# Substitutions in a minibinder against trehalose 6-phosphate phosphatase

Target, trehalose 6-phosphate phosphatase: MNSQSIISDGREKDTYFVTPNDIINTLPTDKNYCLFLDIDGTLAPFQIHPEHSFIPNTTLEVIKKIIELNIPVIAVTGRDVETASKLLQSIELPIAGLHGLDIYFDSDTYIRPDLSDINFQKLKEDIINSCEKYPDLLIEDKGNSIALHYRKNPELENNAIYIMQQIKYFYPQLKLNRGKFVVELLPKQADKGKAIQTILNHLNLPLIHPIFIGDDLTDESGFTFINQQFGTSIKVGSGETEAQYRLKDINSVSNFLFFFLEKIKKLYVKNSQDQNGEQICLN

Starting minibinder: MKKFRRKAKFLAAFVLMQRGGFATIDDVSDDDMDDLIDEVLSEFDNLDPDLNDEYRAVTREHIENALR

All structures and outcomes described here were predicted computationally, and none has been tested in the laboratory.

## Mutant 1: F22H/E43D

The F22H/E43D mutant was a poorer predicted binder than the starting design, which remained the baseline. In a binder loop, His22 kept the backbone-to-backbone hydrogen bond that Phe22 had made with target Tyr268. On the binder's second helix, Asp43 only grazed target Pro206, as Glu43 had. These contacts did not explain the decline, and neither substitution could be singled out.

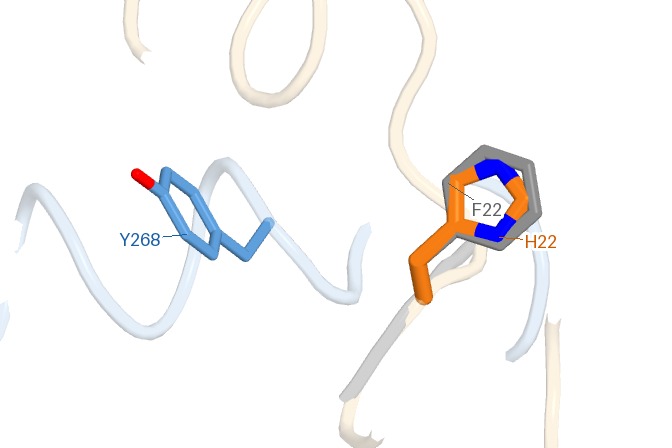
F22H beside target Tyr268, with the old side chain in gray, the new one in orange and the target in blue. Only one of the repeated predictions is pictured each time, with dashes for its possible hydrogen bonds; the text follows the consensus of the predictions, so the two can differ.

## Mutant 2: E43Y

With E43Y, predicted affinity was higher. Where the binder's glutamate had hardly reached Pro206, in a target loop, the tyrosine rested against it. Aromatic rings pair well with proline rings, so added nonpolar contact was the likely source of the gain. E43Y was carried forward as the new baseline.

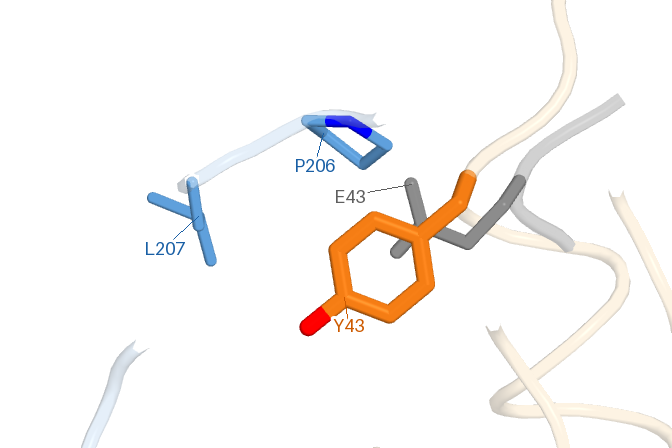
E43Y with target Pro206 and Leu207.

## Mutant 3: K2D/L16R

K2D/L16R scored far below the baseline and was discarded. On the binder's first helix, Lys2 had formed a salt bridge with target Asp106, and Leu16 had lain against target Tyr268. The mutant could not be placed on the target with confidence, so its contacts were unknown. Asp2 may have been repelled by the acidic target loop, or Arg16 may have been a poor replacement for a nonpolar side chain, but the two effects could not be separated.

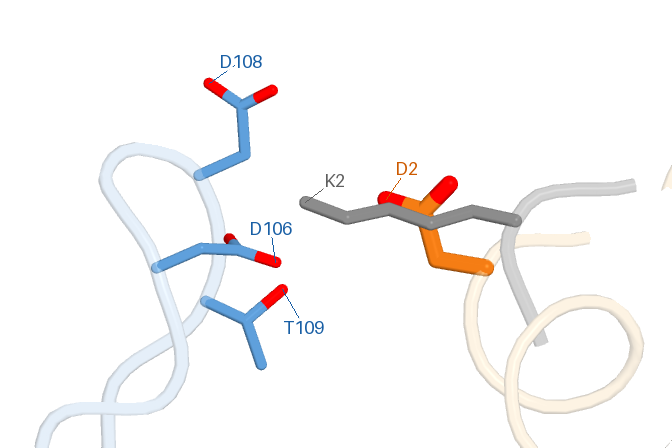
K2D with target Asp106, Asp108 and Thr109.

## Mutant 4: M17W

M17W was expected to reduce affinity sharply and was not kept. Met17, on the binder's first helix, had nestled among target Ile71, Ile264, Leu267 and Tyr268. No reliable binding arrangement emerged with tryptophan. Methionine can bend to fit a hydrophobic pocket, whereas the broad, rigid indole ring was probably too large for this one.

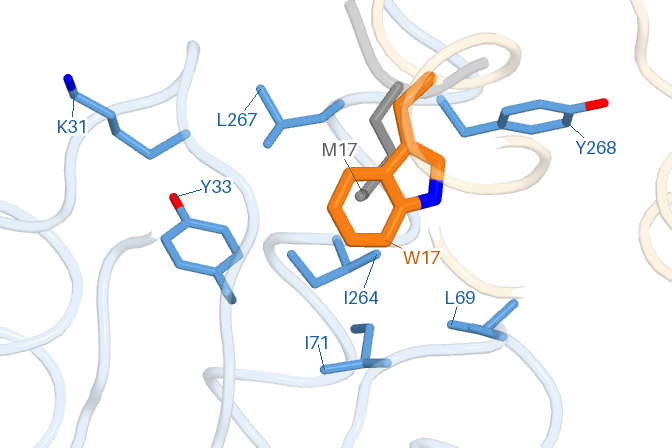
M17W with target residues including Ile71, Ile264, Leu267 and Tyr268.

## Mutant 5: K2I/G21S

Predicted binding was greatly reduced by K2I/G21S, so the baseline stood. The mutant's position on the target was uncertain. Isoleucine could not supply the charge that binder Lys2 had offered target Asp106. In the binder's loop, Gly21 had made backbone-to-backbone hydrogen bonds with target Tyr268 and Lys270, perhaps in a conformation that serine adopts less easily. Either substitution, or both, could have caused the loss.

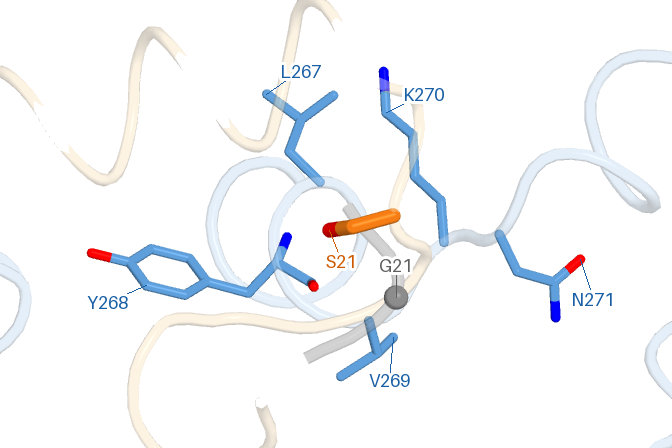
G21S, overlaid on the earlier design's pose, with target residues Leu267 through Asn271.

## Mutant 6: R6P/F10R

The R6P/F10R mutant was a much poorer predicted binder and was dropped. On the binder's first helix, Arg6 had hydrogen-bonded to target His202, while Phe10 had sat among target Asn70, Ile71, Pro72, Leu203 and Leu205. The mutant gave no trustworthy complex. Both substitutions were plausible causes, since proline tends to break a helix and arginine would bring a charge into a largely nonpolar site.

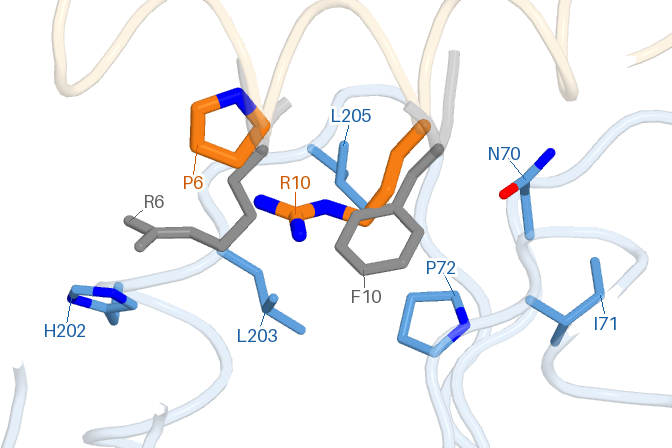
R6P/F10R with target Asn70, Ile71, Pro72, His202, Leu203 and Leu205.

## Mutant 7: K7T

K7T lowered predicted affinity and was set aside. From the binder's first helix, Lys7 had reached the backbone of target Asn204 with a hydrogen bond. Thr7 lost that bond and only brushed target Leu203 and Leu205. Threonine was probably too short to span the gap, and its branched side chain is also less suited to a helix.

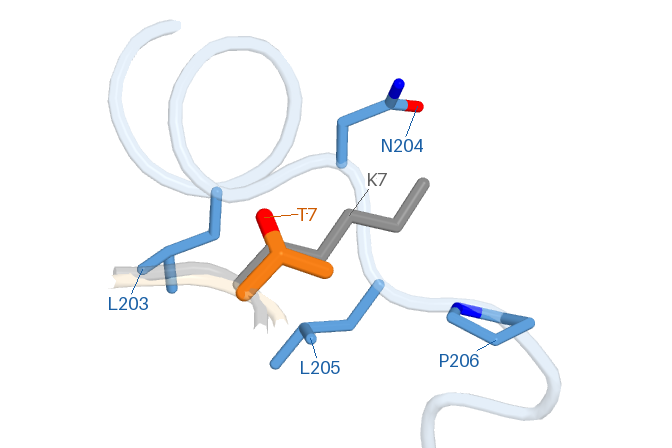
K7T with target Leu203, Asn204, Leu205 and Pro206.

## Mutant 8: K7Q

With K7Q, predicted binding was essentially unchanged. Binder Gln7 preserved the hydrogen bond to the backbone of target Asn204, added one to that of Leu203 and leaned against Leu205. The extra contacts brought no clear benefit, but the result suggested that a long hydrogen-bond donor could serve here without a positive charge. The baseline kept Lys7.

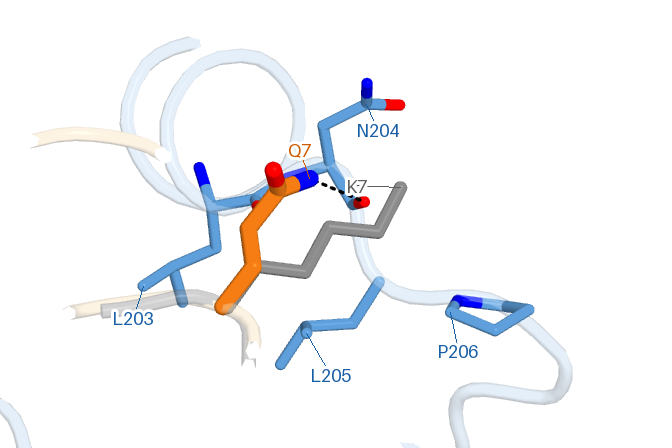
K7Q alongside target residues Leu203 through Pro206.

## Mutant 9: K7Y

The K7Y mutant scored far below the baseline and was rejected. It could not be positioned reliably, leaving no new contacts to compare with the bond from binder Lys7 to the backbone of target Asn204. Tyrosine can also donate a hydrogen bond, but its stiff ring may have been unable to approach the target as flexible lysine and glutamine did.

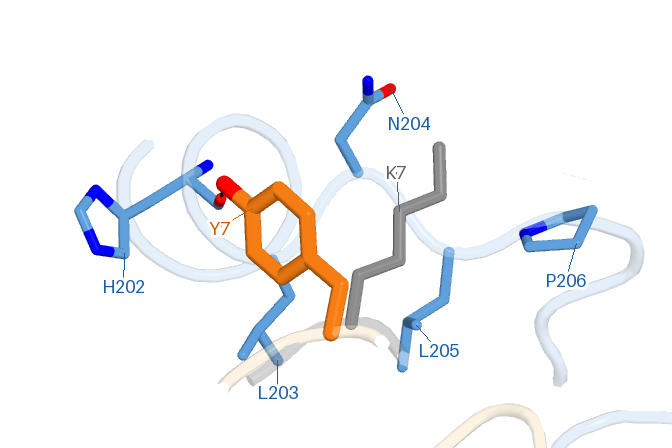
K7Y with target residues His202 through Pro206.

## Mutant 10: A13V

Predicted affinity was much lower with A13V, and alanine was retained. Ala13, on the binder's first helix, had fitted against target Asn70, while the valine mutant had no dependable placement. A site where a single methyl group already meets the target may leave no room for a branched side chain. Valine's weaker preference for helices could also have contributed.

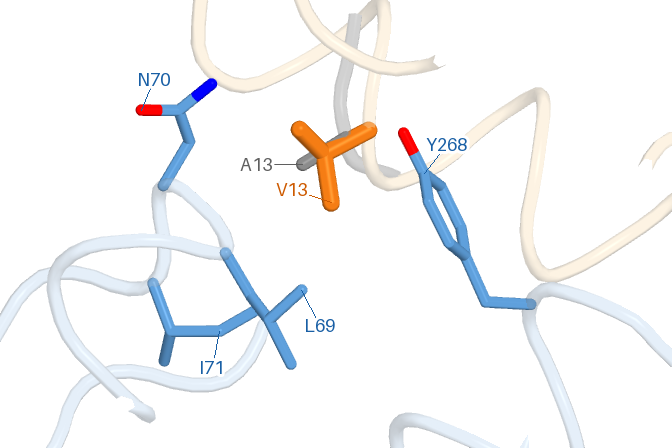
A13V with target Leu69, Asn70, Ile71 and Tyr268.

## Mutant 11: H62L

H62L made the design a better predicted binder and joined E43Y in the baseline. His62, on the binder's third helix, had made only glancing contact with target Asn70, and Leu62 had no consistent contact with the target. The interface therefore did not explain the gain. Leucine may have favored the binder's own helical fold, though that remained conjecture.

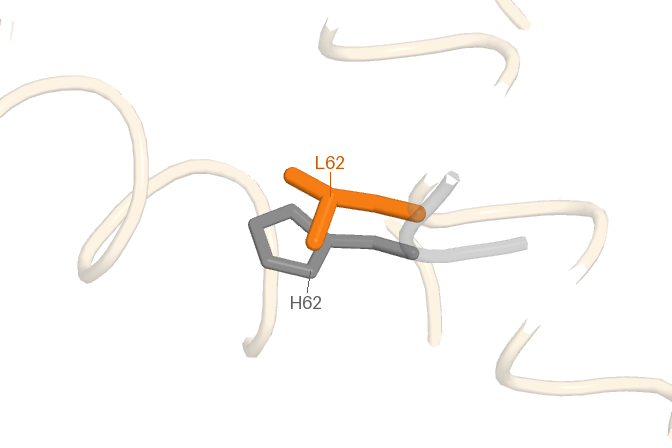
H62L, with no target residue near enough to be drawn.

## Mutant 12: F10W/L11I

Together, F10W/L11I were expected to reduce affinity, and the pair was not adopted. On the binder's first helix, Trp10 met the same target residues as Phe10 (Asn70, Pro72, Leu203 and Leu205), and Ile11, like Leu11, lay against target Leu205 and Pro206. Elsewhere, binder Arg19 gained a backbone hydrogen bond to target Asn271, while binder Phe14 lost contact with target Asp30. This hinted at a small shift in how the helix sat, without showing which substitution was responsible.

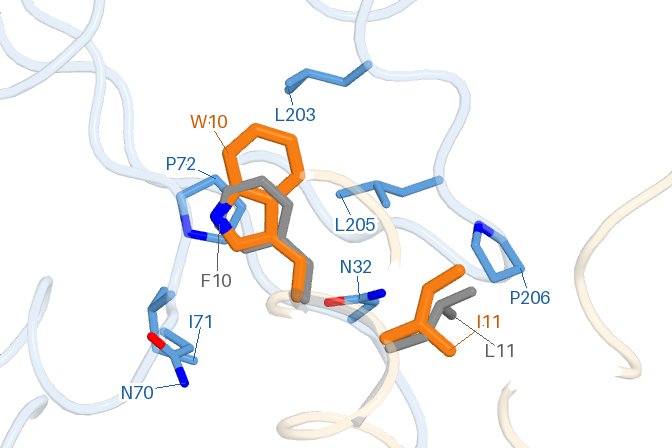
F10W/L11I with target residues including Asn70, Pro72, Leu203, Leu205 and Pro206.

## Mutant 13: F10W

On its own, F10W greatly reduced predicted binding, so Phe10 stayed. Binder Trp10 again kept phenylalanine's target neighbors, and binder Lys7 even gained a contact with target Leu205. The contacts did not account for the loss, although the larger ring may have fitted the same site less comfortably. The milder decline in mutant 12 suggested that L11I had offset part of the cost.

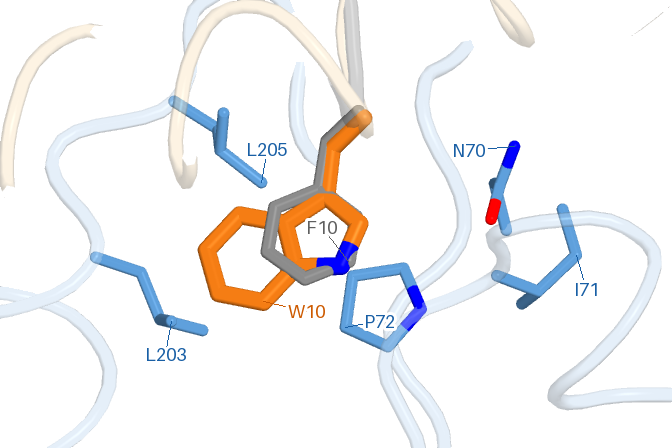
F10W with target Asn70, Ile71, Pro72, Leu203 and Leu205.

## Mutant 14: K7R

K7R scored about level with the baseline, which was left as it was. Binder Arg7 made the same hydrogen bond to the backbone of target Asn204 as lysine had. This matched the pattern at position 7, where long, flexible donors appeared interchangeable and short threonine and rigid tyrosine did not.

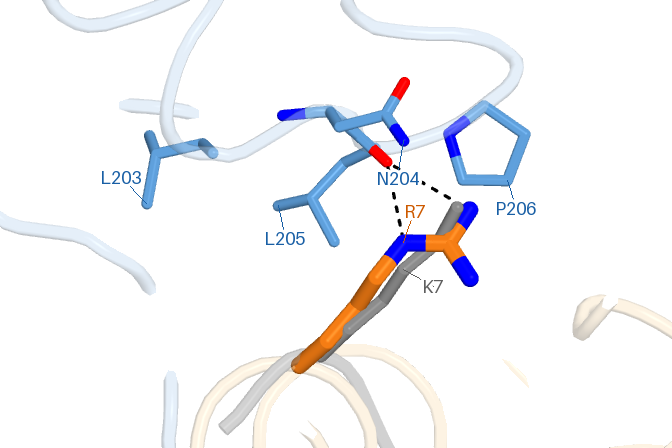
K7R with target Leu203, Asn204, Leu205 and Pro206.

## Mutant 15: K7R/L11I

Predicted binding was improved by K7R/L11I, and both substitutions entered the baseline. Binder Arg7 held the bond to the backbone of target Asn204. Binder Ile11 stayed against target Pro206 but gave up leucine's contact with Leu205. Because K7R alone had been neutral, the gain pointed to L11I, at least in the presence of Arg7. Isoleucine's shape may have suited the target loop better, but no added contact confirmed this.

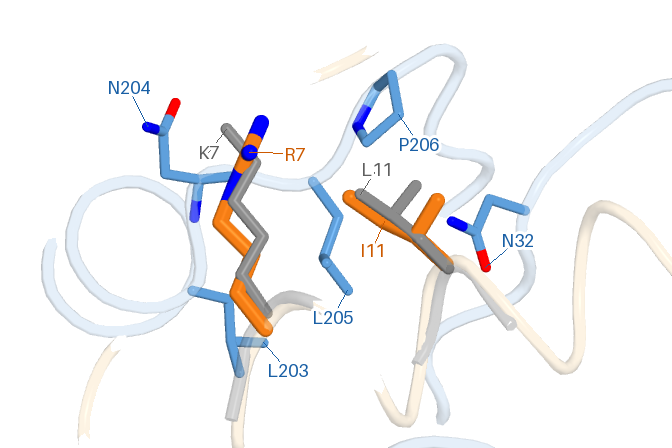
K7R/L11I with target Asn32 and Leu203 through Pro206.

## Mutant 16: F10W

Added to the baseline that now carried Arg7 and Ile11, F10W gave lower predicted affinity and was not retained. Binder Trp10 kept the contacts of Phe10 and also reached target Phe105, but binder Arg6 lost its hydrogen bond to target His202. Positions 6 and 10 lie about one helical turn apart, so the bulkier ring may have disturbed its neighbor.

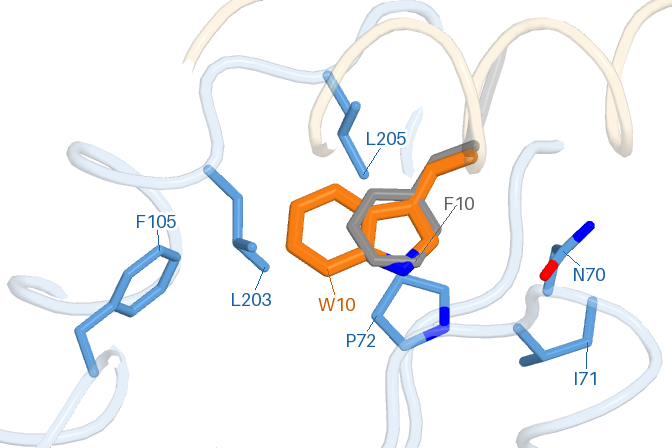
F10W with target Asn70, Ile71, Pro72, Phe105, Leu203 and Leu205.

## Mutant 17: F10W/E39D

The F10W/E39D mutant scored below the baseline, and neither substitution was kept. Position 39, on the binder's second helix, had no lasting target contact as either glutamate or aspartate. Binder Trp10 occupied the usual site, and the bond from binder Arg6 to target His202 was again missing. The resemblance to mutant 16 suggested that tryptophan was the main liability and that E39D did not compensate for it.

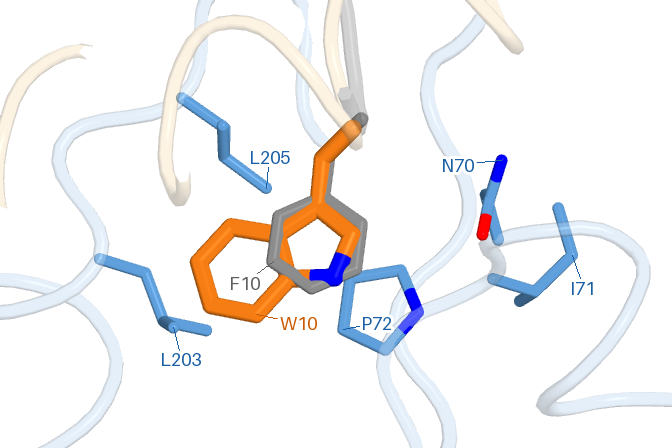
F10W among target Asn70, Ile71, Pro72, Leu203 and Leu205.

## The final design

The best design was mutant 15, which carried K7R/L11I/E43Y/H62L. It was a far better predicted binder than the starting design, and its interface was modelled with confidence.

Final sequence: MKKFRRRAKFIAAFVLMQRGGFATIDDVSDDDMDDLIDEVLSYFDNLDPDLNDEYRAVTRELIENALR

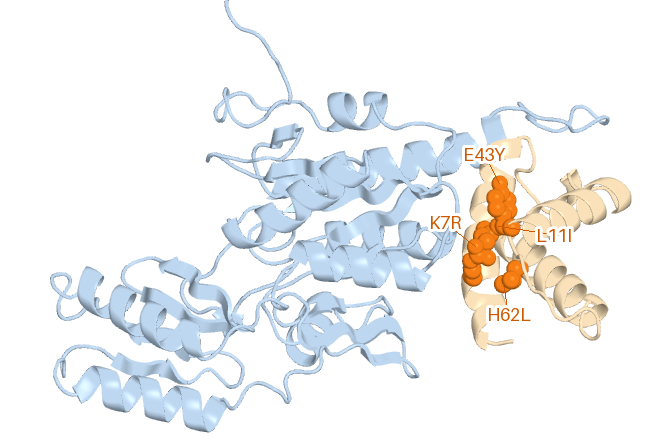
The whole final complex, with the target in pale blue, the binder in pale orange and the side chains that differ from the start as orange spheres.

## What the predictions favored

The binder's first helix carried most of the modelled interface. The predictions favored nonpolar side chains of closely matched size there: phenylalanine at 10 against target Asn70, Pro72, Leu203 and Leu205, small alanine at 13 against Asn70, and flexible methionine at 17 among Ile71, Ile264, Leu267 and Tyr268. Target Pro206 was best served by isoleucine at binder position 11 and tyrosine at 43. Binder Leu16 and Leu67 lay against target Tyr268, and binder Phe14 met target Asp30, Lys31, Asn32 and Leu207, though none of these was tested individually.

Among the polar contacts, binder position 7 did best with a long, flexible donor for the backbone of target Asn204. The final design also retained positive charges at Lys2 and Arg6, paired with target Asp108 and Asp106, a hydrogen bond from Gln18 to the backbone of target Thr29, and backbone bonds from Gly21 and Phe22 to target Tyr268. At binder position 62, leucine was preferred to histidine despite making no regular contact.

The predictions argued against extra bulk at binder positions 10, 13 and 17, and against threonine or tyrosine at 7. Removing the positive charge at 2, or introducing proline at 6, arginine at 10 or 16, or serine at 21, also looked risky, although these substitutions were seen only in pairs.